Engineer: What is the target, and where does the binder sit?

Analyst: It is an OmpH family outer membrane protein from Bacteroidota, possibly one domain of it. The site is a mostly helical stretch mixing aromatic and charged side chains. Every structure and outcome here is a computed prediction, not a measurement.

Engineer: The target sequence is: MKKILLLPIVLLISTSLWAQKFAFVDSEYILNKIPSYKAAQEQLDKLSEQYQKEIEGKYAEIDKMYKDYQTEKVLLTQEMQKKREDEIISRERQTKELQMKYFGRDGLLFKKREELVKPIQDQVFNAVKEIAIEGGYAIIFDAAASPNMLYTNPRYDKSEDVLLKLGYK

The starting design, a two-helix minibinder, is: MLEARKALLRLYAQLSDLLFEVRARGGDGGEAVEVVEEALEAVMEAMDEIDRARRREMRRRRR

Structure prediction before any mutation:
């Protein structure tokens, strides 16, 4: 009788050891709850606006150079007309180079975003990793990166646990 | 013309932010990255055309 009862209990324990644990997080939701992430986005928006205002100001200067030249052109020799035109073109080239330095591929704005945002993303990913290890999860999915997840049971959502571990809850 | 260039620069900045987000998401970024990069090139070309139009007008003889 007791040996018969022990076999079903061992089988129940064995089957639970084969069950894979999984969970989900929403990395976009988590990041939006982190004050330093919000501060980083605000700083990047301000920097982008500063870069835009600088470039806009330089093109306003170029526009003034153009309008002044058109007014004065009749008073200039052909040689002086060419010189004025070349100055305008040179200023345009310099401003376009600055625009590419700020906004181009691997430009200053992209590099600053990588500098400010990536460490915060790494902190979130490390907290998720710690939750996975501590809770014995084989996989934790990111719902923000998985648009095909049509239904998630809130019981498996560990986003709030991530925020708690990071100290933001 | 100046206002159009200002609006295009703002759009360019917004698309650059989108490109960062698309790259950061990883696995879906390959084709989406390419599409956003093509959009950035198109906006840059529009700004370049404004500059080219100014140069053409600058060199016209007075009417």
């Amino acid at each position: 009788m007791k040996k018969i009862l022990l076999l079903p209990i061992v089988l129940l324990i064995s089957t639970s050891l084969w069950a894979q644990k999984f969970a989900f997080v929403d990395s976009e939701y988590i990041l939006n709850k982190i004050p330093s992430y919000k501060a980083a986005q605000e700083q990047l928006d301000k920097l982008s606006e500063q870069y835009q205002k600088e470039i806009e100001g330089k093109y306003a200067e170029i526009d003034k150079m153009y309008k002044d030249y058109q007014t004065e052109k009749v008073l200039l020799t052909q040689e002086m007309q060419k010189k004025r035109e070349d100055e305008i073109i040179s200023r345009e080239r310099q401003t376009k180079e600055l625009q590419m330095k700020y906004f181009g591929r691997d430009g200053l704005l992209f590099k600053k975003r990588e500098e400010l945002v990536k460490p915060i993303q790494d902190q979130v990913f490390n907290a998720v990793k710690e939750i996975a290890i501590e809770g014995g999860y084989a996989i934790i999915f990111d719902a923000a990166a998985s648009p095909n997840m049509l239904y998630t049971n809130p019981r498996y959502d560990k986003s709030e646990d991530v925020l708690l571990k990071l100290g933001y809850k | 013309m100046l206002e159009a260039r200002k609006a295009l620069l703002r759009l360019y900045a917004q698309l650059s932010d989108l490109l960062f987000e698309v790259r950061a998401r990883g696995g879906d970024g390959g084709e989406a990255v390419e599409v956003v990069e093509e959009a950035l090139e198109a906006v840059m070309e529009a700004m370049d055309e404004i500059d080219r139009a100014r140069r053409r007008e600058m060199r016209r003889r007075r009417r």

The first trial is Arg10→Met + Ala24→Glu. How does it fare?

Analyst: In helix 1, Arg10 grazes the target's Gln52 and Ala24 its Gln121. The variant ranks lower than the starting design, which remains the incumbent. Glu24 rests against Gln121 and some distant contacts shift, but nothing clearly explains the drop.

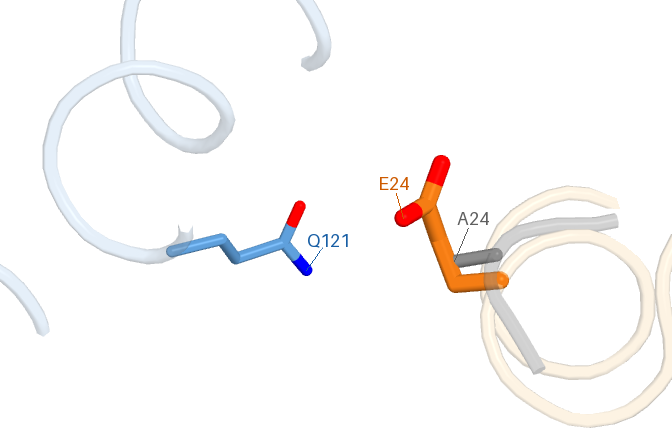
Ala24→Glu beside target Gln121, with the old side chain gray, the new one orange and target residues blue. The close-ups each come from a single predicted structure, whose polar contacts are dashed; only those that persist from model to model count as bonds in the text.

Engineer: What about Leu2→Val + Ala13→Asn?

Analyst: Leu2 lies against target Tyr59 and Ala60, and Ala13 against Gln52 and Phe103. This ranks lower. Val2 only brushes target Asp63, while Asn13 keeps Phe103 and hydrogen-bonds to Ser48. Valine's shorter reach or asparagine's polarity beside a ring could be responsible.

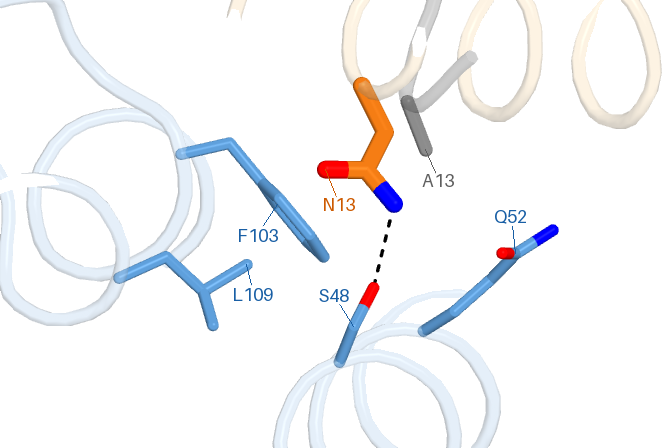
Ala13→Asn with target Ser48, Gln52 and Phe103.

Engineer: And Asp51→Phe + Arg60→Asp?

Analyst: Asp51, in helix 2, sits near the target's like-charged Glu92; Arg60, in the tail, makes a backbone hydrogen bond to its Lys73. The pair ranks lower. Phe51 meets target Tyr59 and Glu92, but Asp60 disengages and binder Arg5 loses its hydrogen bonds to Tyr59 and Gln99. Those losses may outweigh the added packing.

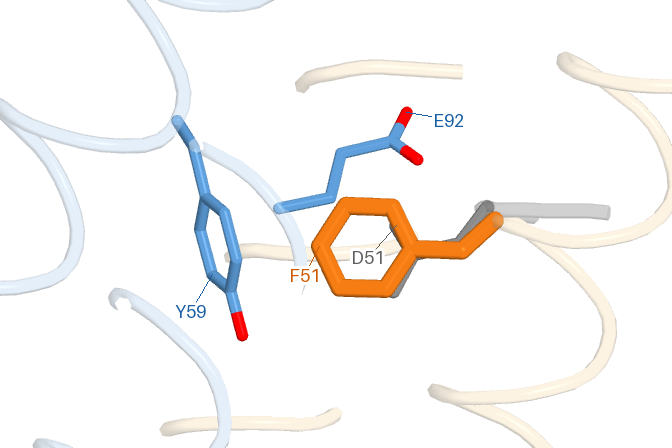
Asp51→Phe with target Tyr59 and Glu92.

Engineer: How does Lys6→Glu + Asp51→Leu + Arg60→Glu do?

Analyst: Alongside those same two positions, it alters Lys6, which leans on target Glu56. It ranks far lower, with no reliable placement of the binder. Repulsion between Glu6 and Glu56 is one possible cause.

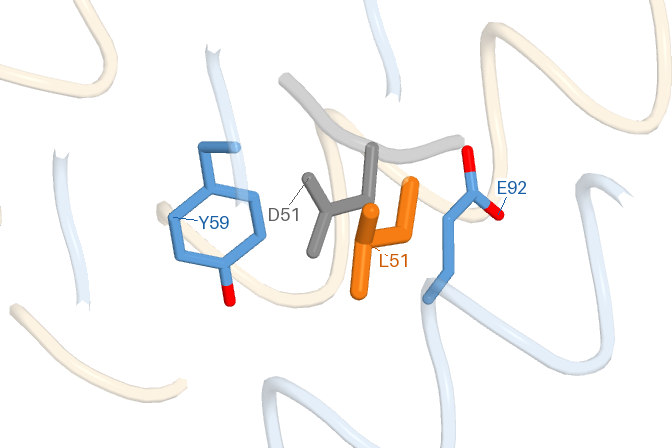
Asp51→Leu with target Tyr59 and Glu92.

Engineer: What happens with Tyr12→Phe + Arg62→Glu?

Analyst: Tyr12 contacts target Phe103, and the tail's Arg62 skims target Lys73 and Val74. The ranking is about level. Phe12 keeps Phe103, suggesting the hydroxyl is dispensable, and Glu62 has no lasting partner. Neither change is kept.

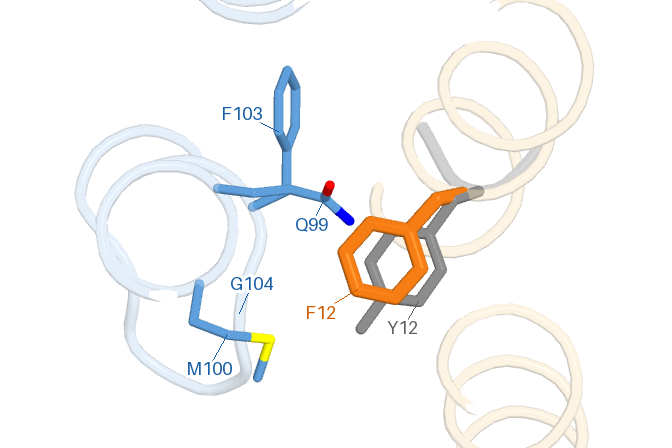
Tyr12→Phe with target Gln99, Met100, Phe103 and Gly104.

Engineer: And Lys6→Leu + Asp17→His + Glu57→Phe?

Analyst: Lys6 touches target Glu56, Asp17 forms a salt bridge with its Arg113, and Glu57 lies against its Tyr66. This ranks far lower, and the pose is uncertain. Losing the salt bridge may contribute, though nothing isolates it.

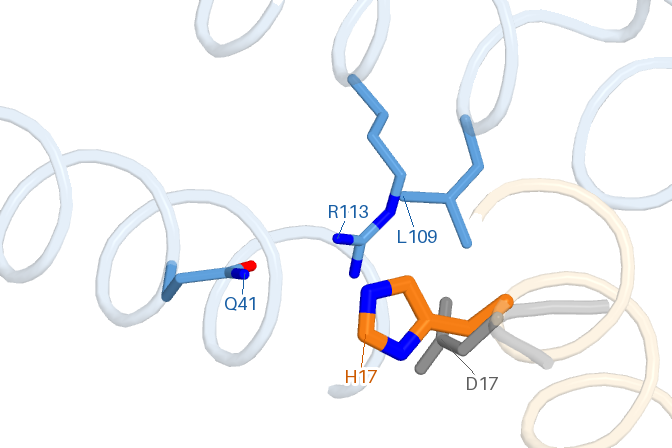
Asp17→His laid onto the earlier design's pose, with target Gln41, Leu109 and Arg113.

Engineer: What about Ala24→Glu + Glu57→Asn?

Analyst: Ala24 just reaches target Gln121, and Glu57 rests on Tyr66. The result is roughly a tie, so the incumbent stays. Glu24 gains packing on Gln121 while Asn57 loosens from Tyr66. Glu24 seems tolerable, casting some suspicion on Arg10→Met in the first trial.

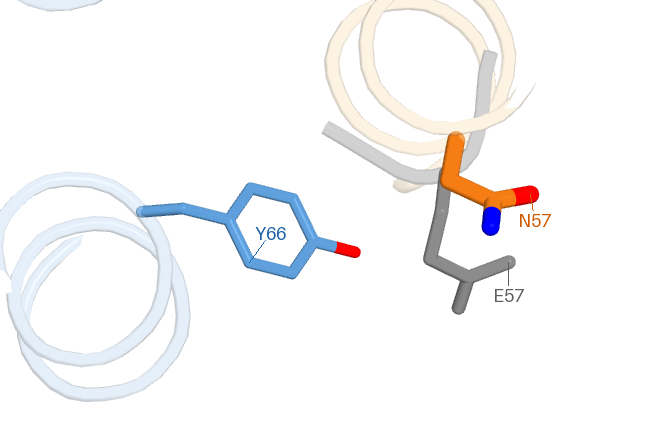
Glu57→Asn beside target Tyr66.

Engineer: Next is Ala24→Leu + Glu57→Asp + Met58→Gln.

Analyst: That revisits both positions and adds Met58, which nestles among target Tyr66, Tyr69, Glu85, Ile88 and Ile89. It ranks far lower, without a dependable pose. A polar amide probably suits that largely hydrophobic patch poorly, although the other changes may share the blame.

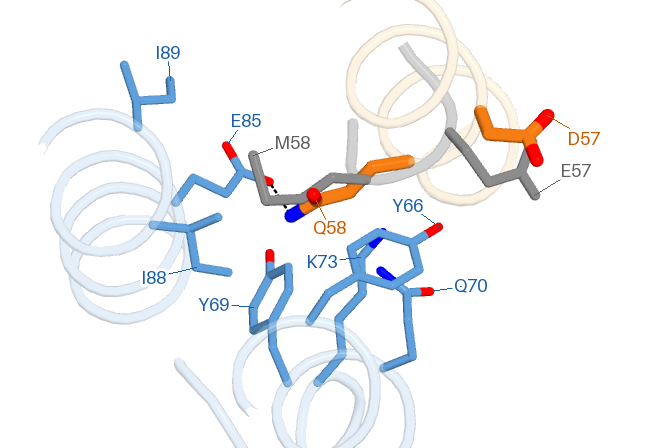
Met58→Gln + Glu57→Asp with target Tyr66, Tyr69, Ile88 and Ile89.

Engineer: How about Ala13→Glu + Glu21→Leu + Arg62→Leu?

Analyst: Ala13 touches target Gln52 and Phe103; Glu21 only brushes its Tyr37 and Gln41, and Arg62 its Lys73 and Val74. The design falls far lower and finds no convincing position. A charge beside Phe103 may be costly.

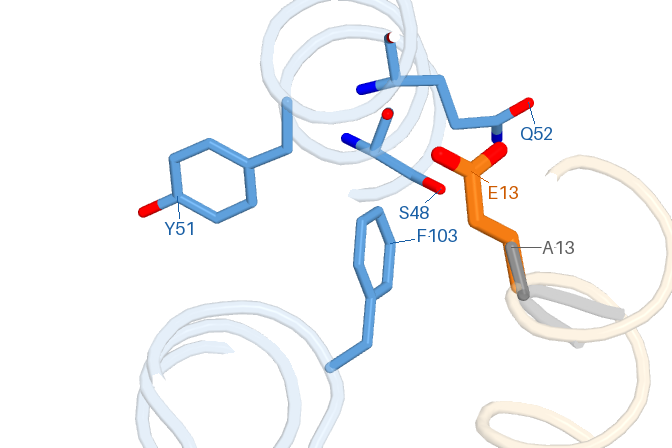
Ala13→Glu laid onto the earlier design's pose, with target Ser48, Tyr51, Gln52 and Phe103.

Engineer: And Arg5→Phe + Phe20→Glu + Arg54→Leu?

Analyst: Arg5 hydrogen-bonds to target Tyr59 and Gln99. Phe20 covers its Phe110, Arg113, Glu114 and Val117, while Arg54 contacts its Tyr66 and pairs with Glu92. This ranks far lower, with the pose unresolved. Removing aromatic packing and polar links together plausibly strips too much support.

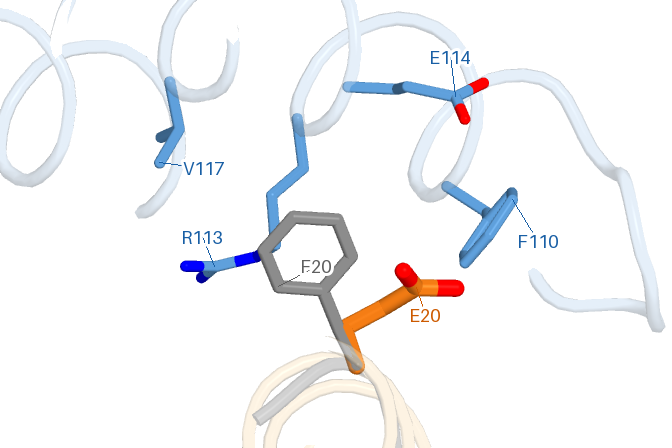
Phe20→Glu laid onto the earlier design's pose, with target Phe110, Arg113, Glu114 and Val117.

Engineer: What does Arg54→Ile + Arg62→Glu do?

Analyst: Arg54 has that Tyr66 packing and Glu92 salt bridge, whereas Arg62 hardly engages. The variant ranks far lower. Ile54 retains only Tyr66, Glu62 pairs with target Lys73 but approaches Glu85, and binder Leu2 and Arg5 lose contacts with Tyr59. Since Glu62 is tolerated in an earlier trial, losing Arg54 is the likelier cause.

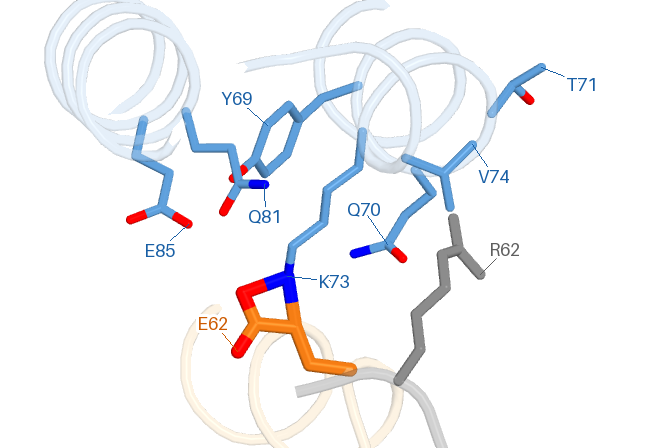
Arg62→Glu with target Lys73, Val74 and Glu85.

Engineer: What about Arg23→Met + Met47→Phe?

Analyst: Arg23 sits near the target's likewise positive Arg105, and Met47 touches its Gln99. This ranks higher and becomes the incumbent. Met23 settles on target Phe110, and Phe47 spans Tyr59 and Gln99. Binder Arg5 trades its hydrogen bonds for a salt bridge to Glu92. Relieved repulsion and added packing probably help, but their shares cannot be separated.

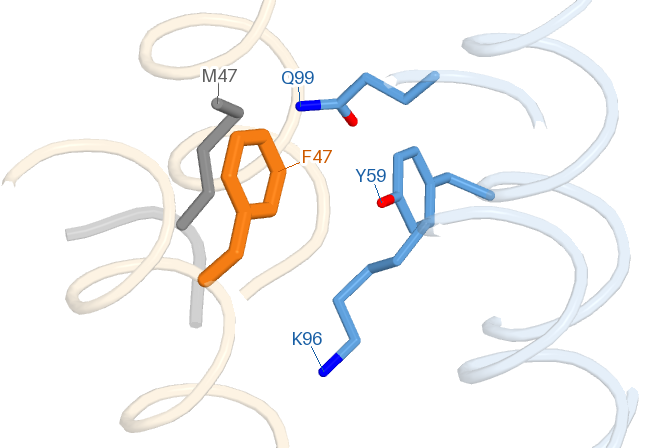
Met47→Phe with target Tyr59, Lys96 and Gln99.

Engineer: On that design, how does Leu9→Tyr + Arg10→Pro + Arg55→Leu fare?

Analyst: Leu9 fits among target Gln52, Ile55, Gln99 and Phe103; Arg10 grazes Gln52, and Arg55 lies on Ile89. It ranks far lower, with no trustworthy pose. Proline may disrupt helix 1, and tyrosine may crowd leucine's niche.

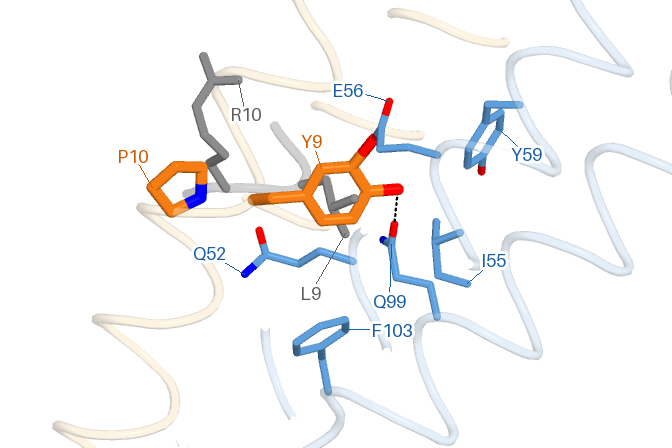
Leu9→Tyr + Arg10→Pro with target Gln52, Ile55, Gln99 and Phe103.

Engineer: And Lys6→Tyr + Arg10→Gln + Ala13→Gln?

Analyst: Lys6 meets target Glu56, Arg10 skims Gln52, and Ala13 touches Gln52 and Phe103. The ranking is far lower, and the binder sits differently. Tyr6 reaches target Asp63 and Tyr66, Gln13 lands on Tyr59, and Gln10 has no steady partner. The original residues may help align helix 1.

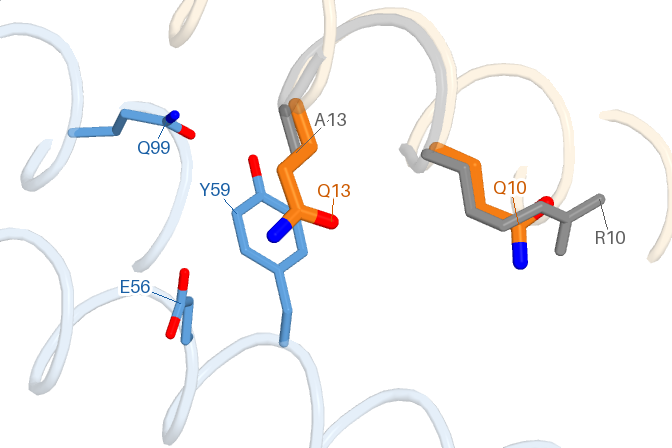
Ala13→Gln + Arg10→Gln with target Glu56, Tyr59 and Gln99, the old binder laid onto the new pose.

Engineer: Next is Ala13→Met + Asp28→Glu + Arg62→Ile.

Analyst: Ala13 still faces Gln52 and Phe103. In the incumbent, loop residues Asp28 and Arg62 form salt bridges with target Arg105 and Glu85, respectively. This ranks higher, and all three changes carry forward. Met13 and Glu28 keep their predecessors' partners, while Ile62 lies against target Lys73 and Val74. Extra nonpolar surface at 13 and 62 may explain the gain, though neither is isolated.

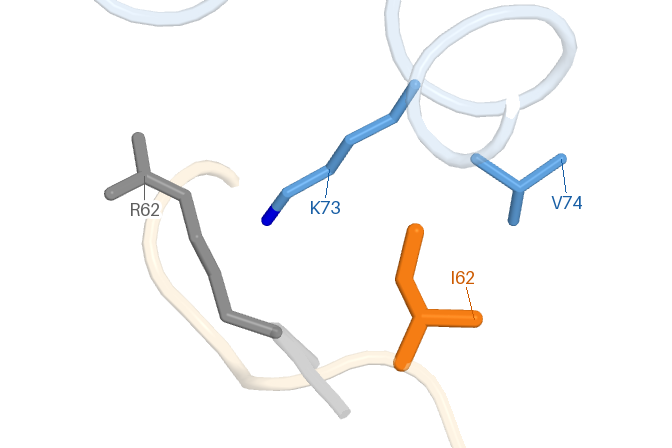
Arg62→Ile with target Lys73 and Val74, the old binder laid onto the new pose.

Engineer: What happens with Arg5→Tyr + Gly26→Tyr + Met44→His?

Analyst: Arg5 engages target Tyr59 and Glu92, Gly26 has no steady contact, and Met44 rests on target Lys96 and Met100. The rank is essentially unchanged, so the incumbent stands. Tyr5 keeps Tyr59, His44 keeps Met100, and Tyr26 stays unengaged. That retained packing may suffice.

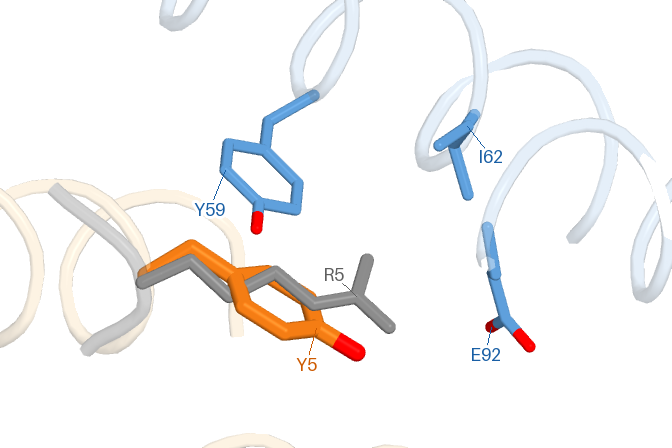
Arg5→Tyr with target Tyr59, Ile62 and Glu92.

Engineer: And Lys6→Leu + Met13→Arg + Ile62→Ser?

Analyst: Lys6 contacts target Glu56, Met13 its Gln52 and Phe103, and binder Ile62 its Lys73 and Val74. This ranks far lower, in a different pose. Leu6 moves to target Tyr66, Arg13 hydrogen-bonds to Gln52 but leaves Phe103, and Ser62 lets go. Lost hydrophobic packing could explain it, as could replacing Lys6.

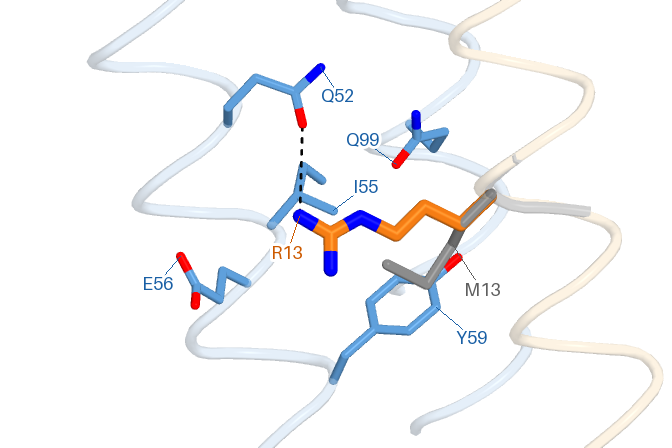
Met13→Arg with target Gln52, Ile55, Glu56, Tyr59 and Gln99, the old binder laid onto the new pose.

Engineer: Which design is best overall?

Analyst: The one carrying Ala13→Met + Arg23→Met + Asp28→Glu + Met47→Phe + Arg62→Ile. It ranks far higher than the start, with a confidently predicted interface. Its sequence is: MLEARKALLRLYMQLSDLLFEVMARGGEGGEAVEVVEEALEAVMEAFDEIDRARRREMRRRIR

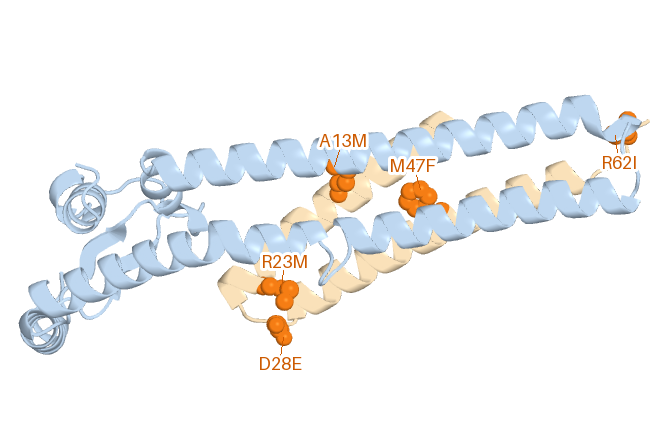
The final complex, with the target pale blue, the binder pale orange and side chains that differ from the start as orange spheres.

Engineer: What does this target want from a binder?

Analyst: The predictions favor hydrophobic side chains along both helices. Binder Leu9, an aromatic residue at 12 and Met13 surround target Phe103; Phe20 and Met23 cover its Phe110; Leu2 and Phe47 meet its Tyr59. Further along, Met58 sits against target Tyr66, Tyr69 and Ile88, and Ile62 against Val74.

They also favor complementary charges around that packing: binder Asp17 with target Arg113, Glu28 and Glu37 with Arg105, Asp48 with Lys96, and Lys6 and Arg54 near Glu56 and Asp63.

They argue against polar or charged residues at 13, 20 and 58, proline within helix 1, and replacing Lys6 or Arg54. Every trial combines changes, so each preference remains an inference.